The starting design is a nanobody (VHH) of 116 residues, modelled against an 8-oxo-dGTP diphosphatase from Cytophagales. Every structure and binding outcome described here is computed, not measured.

Target sequence: MLEVTCAVIIQNGQLLAAQRKENDRHPLKWELPGGKVEAGESYAECVQRELKEELDIQVVVVSQLNHSIHSYPDLTLKLIPLQCEIVGGTPKALIHKTICWIKMKEIWSLDWAEADIPILKSYVELQA

Starting nanobody: QVQLQESGGGLVQPGGSLRLSCAASGDISSFGRTGWYRQSPGKQRELVATISRNGGTRHVYSVKGRFTISRENAKNAWYLQMNSLKPEDTGVYYCHAKIGRYDDSWGQGTQVTVSS

Numbering runs sequentially along each chain, not by an antibody scheme, and mutations always refer to the binder. CDR3 makes most of the contacts. Its R101 and Y102 lie against the target's strands, while K98 forms salt bridges with the helix residues E50 and E54, D103 with R20 and R25, and D104 with K36. In CDR1, R33 pairs with the target's E38 and E53, and in CDR2, R53 rests on the target's L94. Each trial is compared with the best design so far, called the reference.

## Trial 1: G32N

G32, in CDR1, only grazes the target's I95. Replacing it with asparagine leaves predicted binding about the same, and the reference stands. N32 packs on I95, but the pose shifts and the binder's R53 leaves L94 for the like-charged K21, so gains and losses may cancel.

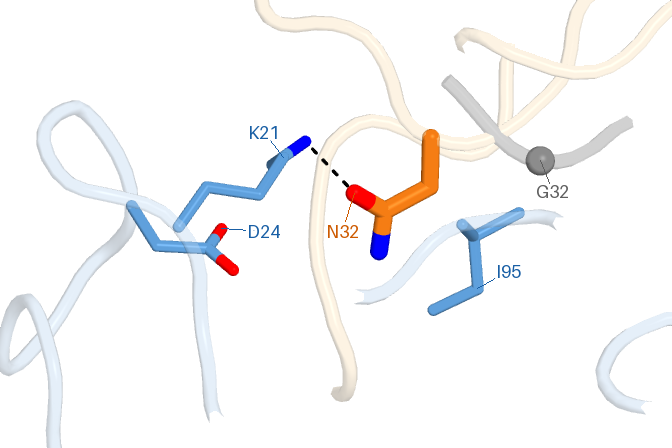
G32N near K21, D24 and I95, with the old side chain gray, the new one orange and target residues blue. Only one of the repeated predictions is pictured each time, with dashes for its possible hydrogen bonds; the description keeps to bonds found in a majority of the models.

## Trial 2: R101H

R101 forms salt bridges with the target's E31 and D116, hydrogen-bonds to the backbones of L32 and K36, and packs on V4, E31, G34 and L79. Histidine here is predicted to impair binding and is dropped. The model cannot place the variant reliably. Shorter and mostly neutral, histidine probably cannot replace the salt bridges.

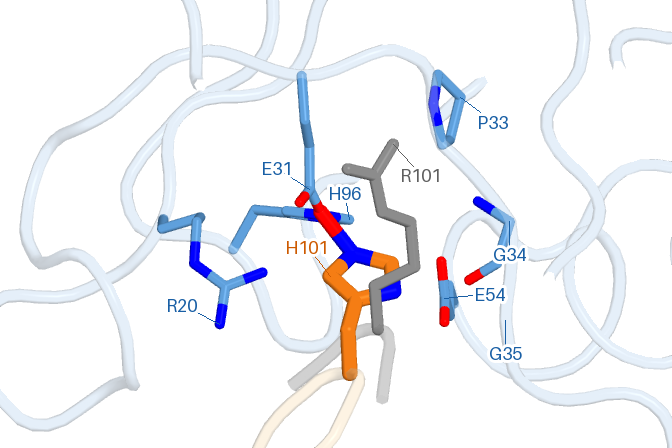
R101H with the target's R20, E31, G34 and G35.

## Trial 3: S30W/R101H

The same histidine is now combined with tryptophan at S30, a CDR1 residue resting on the target's K21. The pair is a poorer predicted binder than the reference. The pose is again uncertain, and since R101H alone has that effect, little can be learned about tryptophan.

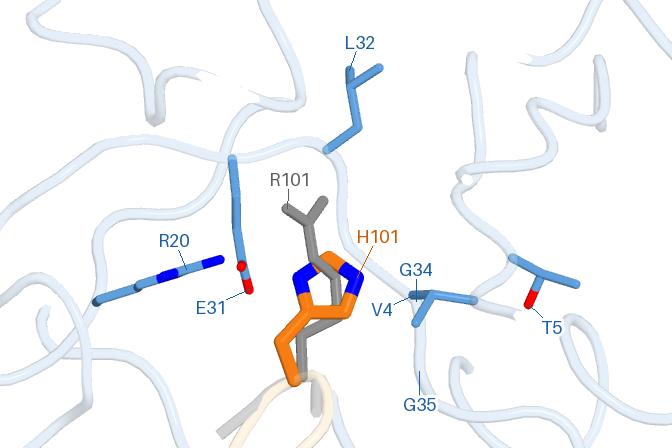
The R101H site of the double mutant, with the target's V4, R20 and E31.

## Trial 4: K98R/R101Y

K98, which pairs with the target's E50 and E54, becomes arginine, while tyrosine replaces R101, the partner of E31 and D116. By the model, this variant is far less likely to bind, and it is discarded. No dependable pose emerges. Losing the charge at 101 is a plausible cause, but the two effects cannot be separated.

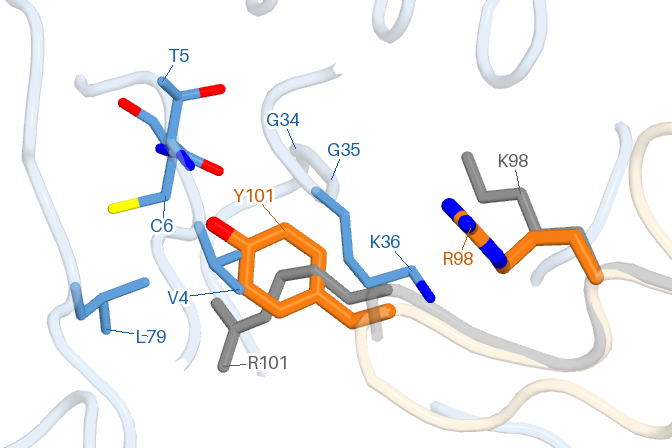
K98R/R101Y laid onto the reference pose, with the target's V4, C6, K36 and L79.

## Trial 5: R101F

Phenylalanine alone replaces R101, whose contacts include the target's hydrophobic V4 and L79. Predicted binding is impaired, so arginine stays. The model settles on no clear pose, suggesting that a nonpolar ring is no substitute for a guanidinium group beside acidic residues.

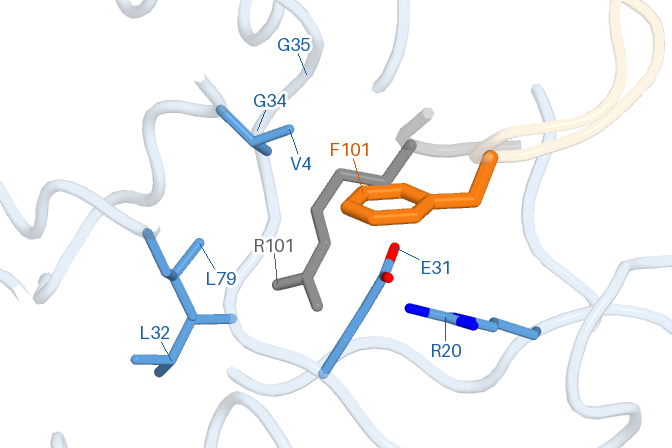
R101F with the target's V4, E31 and L79.

## Trial 6: Y102I

Y102, in CDR3, hydrogen-bonds to the target's H26 and packs on K36, L75 and L77. Isoleucine is predicted to improve binding greatly, and the variant becomes the reference. I102 packs on the target's L2 and V4 and makes a backbone hydrogen bond to K36, while R101 loses its own bond to K36 and D103 its salt bridge with R20. A compact, branched side chain probably fits this hydrophobic strand surface better than a large ring.

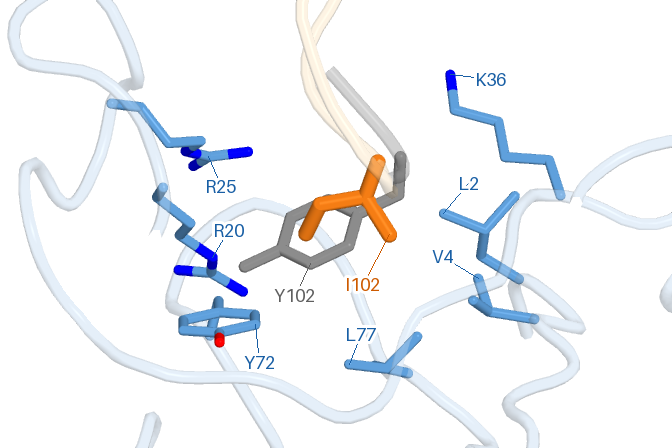
Y102I with the target's L2, V4, K36 and L77.

## Trial 7: R101L

In the new reference, R101 still pairs with the target's E31 and D116, although it lies near the like-charged R20. Leucine gives a much poorer predicted binder and is not kept. Its placement is uncertain, but any relief of repulsion from R20 seems too small to pay for the salt bridges.

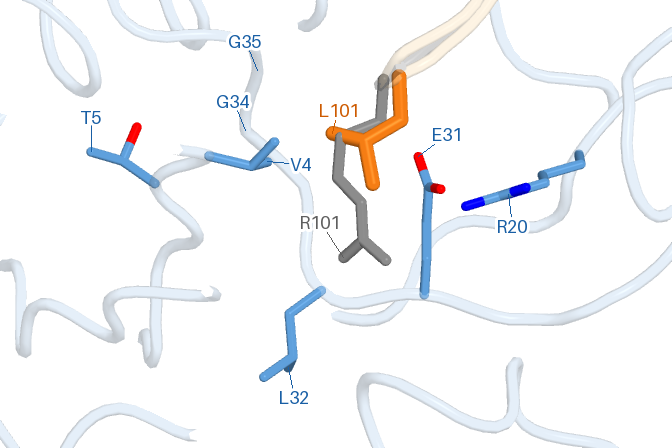
R101L with the target's V4, R20 and E31.

## Trial 8: G56D

The binder's G56, in CDR2, has no stable contact with the target. Aspartate makes no clear difference to predicted binding, and the reference is unchanged. The new side chain also finds no partner, which may explain its tolerance. Elsewhere, the binder's R33 moves away from both E38 and the like-charged R49.

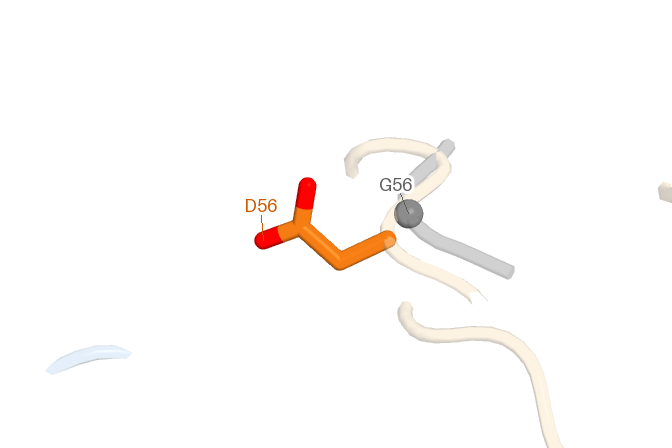
G56D, with no target residue close enough to draw.

## Trial 9: R101N

Asparagine replaces R101, which hydrogen-bonds to the target's L32 backbone besides making its salt bridges. The model rates the variant far less likely to bind, and it is set aside. Once more there is no trustworthy pose. Polarity alone appears insufficient, and the substitutions together suggest a need for arginine's reach and charge.

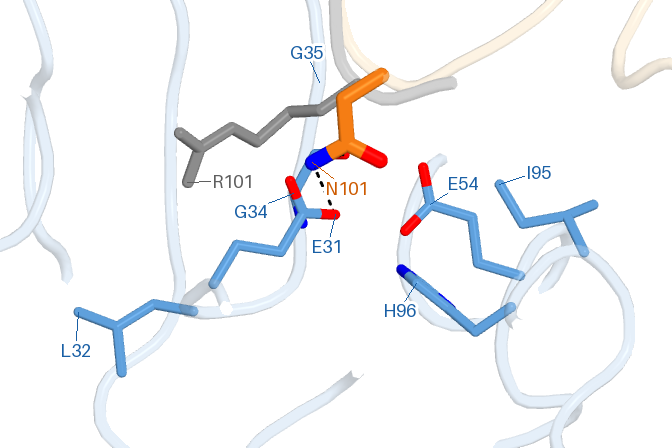
R101N with the target's E31, L32 and G34.

## Trial 10: R53A

The binder's R53 packs on the target's L94. Trimming it to alanine is predicted to improve binding, and the mutation is carried forward. A53 only brushes the target's E53, L94 and I95. In CDR1, however, D27 gains a hydrogen bond to N23 and S29 gains bonds to K21, although contacts such as K98's salt bridge with E54 disappear. Removing bulk may let CDR1 settle against this target loop.

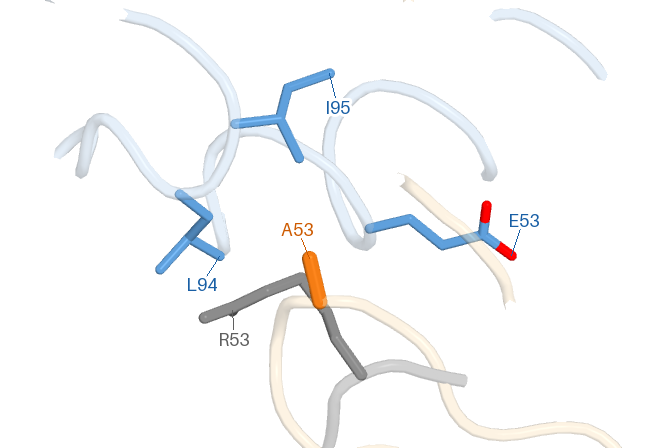
R53A with the target's E53, L94 and I95.

## Trial 11: G32K/G56D

Lysine replaces G32, which skims the target's I95, and aspartate again replaces the non-contacting G56. The result is a better predicted binder and the new reference. K32 forms salt bridges with the target's E50 and E54, hydrogen-bonds to the G34 backbone and packs on E54 and I95. The binder's D56 hardly touches the target's K52. Because G56D alone was neutral on an earlier reference, the gain probably comes from lysine reaching the acidic helix.

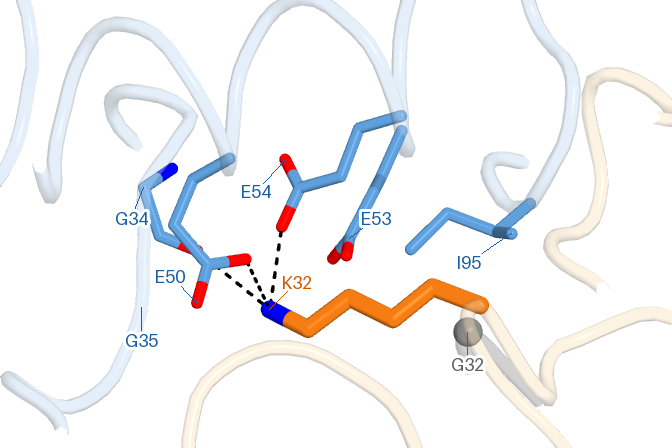
G32K with the target's G34, E50, E54 and I95.

## Trial 12: K32G/A53N

K32, paired with the target's E50 and E54, reverts to glycine, and the lightly contacting A53 becomes asparagine. Together they are predicted to impair binding severely, and neither is kept. N53 hydrogen-bonds to the target's L94 backbone, but the lysine's salt bridges vanish, as do D27's bonds to N23 and S29's backbone bond to K21. Either mutation could contribute.

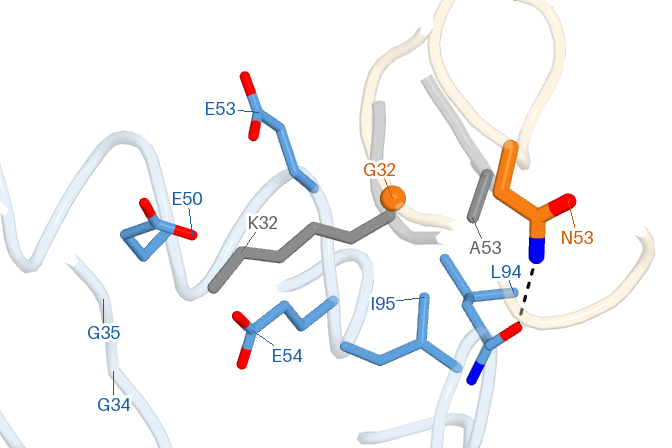
K32G/A53N with the target's E50, E54, L94 and I95.

## Trial 13: D104E

D104, in CDR3, forms a salt bridge with the target's K36. With glutamate, predicted binding is essentially unchanged, so the reference keeps aspartate. The salt bridge survives amid some rearrangement of other contacts, suggesting that either acid can reach the flexible lysine.

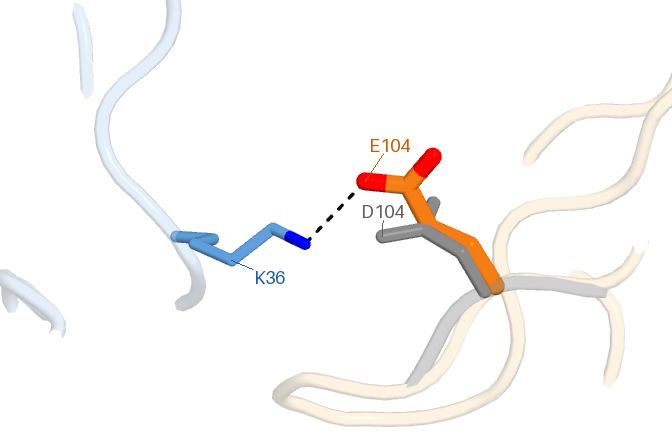
D104E with the target's K36.

## Trial 14: T34V/S52L

The binder's T34, in CDR1, makes no lasting contact, and its S52, in CDR2, just meets the target's E53. Changing them to valine and leucine has no evident effect on predicted binding, and the reference holds. V34 stays clear of the target. L52 packs on E53, but the binder's N54 loses its hydrogen bond to the target's K52 backbone, perhaps an even exchange.

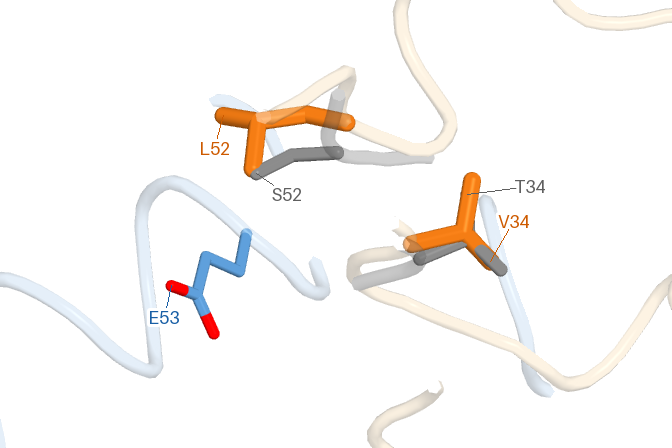
T34V/S52L with the target's E53.

## Trial 15: F31V

F31, in CDR1, has only marginal contact with the target's I95. Valine makes the design less likely to bind, by the model, and is dropped. V31 is equally marginal, so direct contact does not explain the result. The binder's S29 loses its packing and backbone bond with K21, hinting that the phenyl ring supports the shape of CDR1.

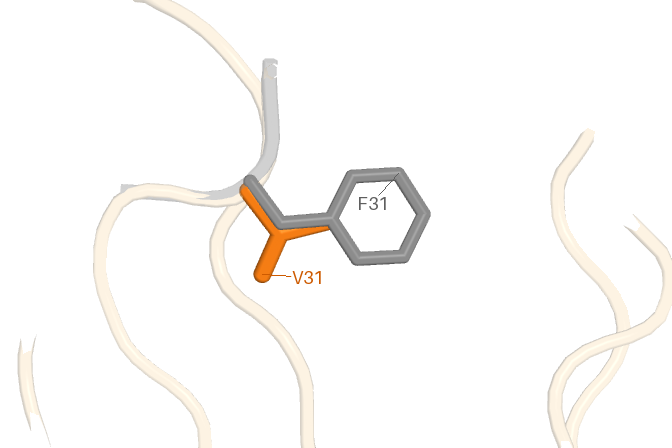
F31V, with no target residue near enough to show.

## Trial 16: A53R

A53, lying lightly against the target's E53, L94 and I95, reverts to arginine. This yields a far poorer predicted binder, and alanine is retained. R53 packs on L94 again, while D27 and S29 lose hydrogen bonds to the target's N23 and K21. The pattern mirrors trial 10 and supports the idea that bulk here unseats CDR1.

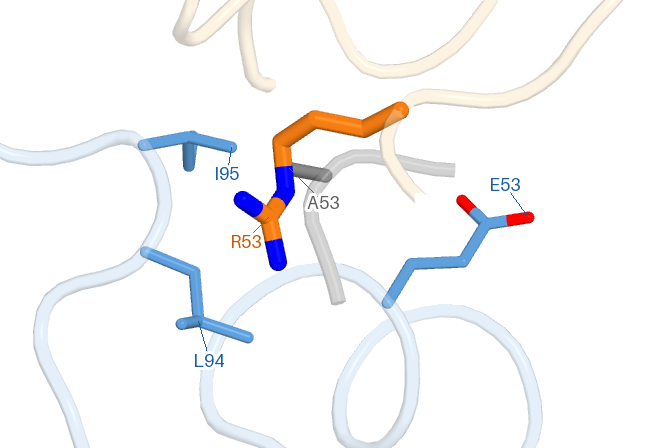
A53R with the target's E53, L94 and I95.

## What the predictions favor

The best design comes from trial 11 and carries G32K/R53A/G56D/Y102I. It is a far better predicted binder than the start, and its interface is modelled with confidence.

Final nanobody: QVQLQESGGGLVQPGGSLRLSCAASGDISSFKRTGWYRQSPGKQRELVATISANGDTRHVYSVKGRFTISRENAKNAWYLQMNSLKPEDTGVYYCHAKIGRIDDSWGQGTQVTVSS

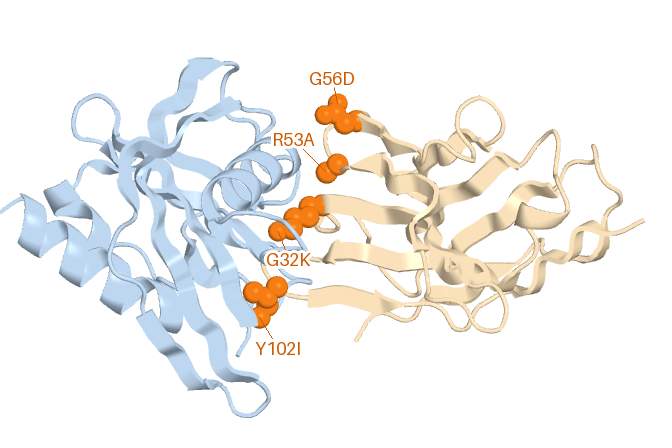
The final complex, with the target pale blue, the binder pale orange and the mutated side chains as orange spheres.

The predictions favor arginine at binder position 101, reaching the target's E31 and D116, and a branched hydrophobic residue at 102, against L2, V4 and L75. They favor lysine at 32, which joins R33 and K98 in engaging the target's acidic E38, E50, E53 and E54. Alanine at binder position 53 and phenylalanine at 31 appear to help D27 and S29 hold the loop containing K21 and N23. Either acid at 104 serves K36, and position 56 tolerates glycine or aspartate. The changes to avoid are uncharged replacements for R101, arginine at 53, valine at 31 and, less certainly, loss of the lysine at 32.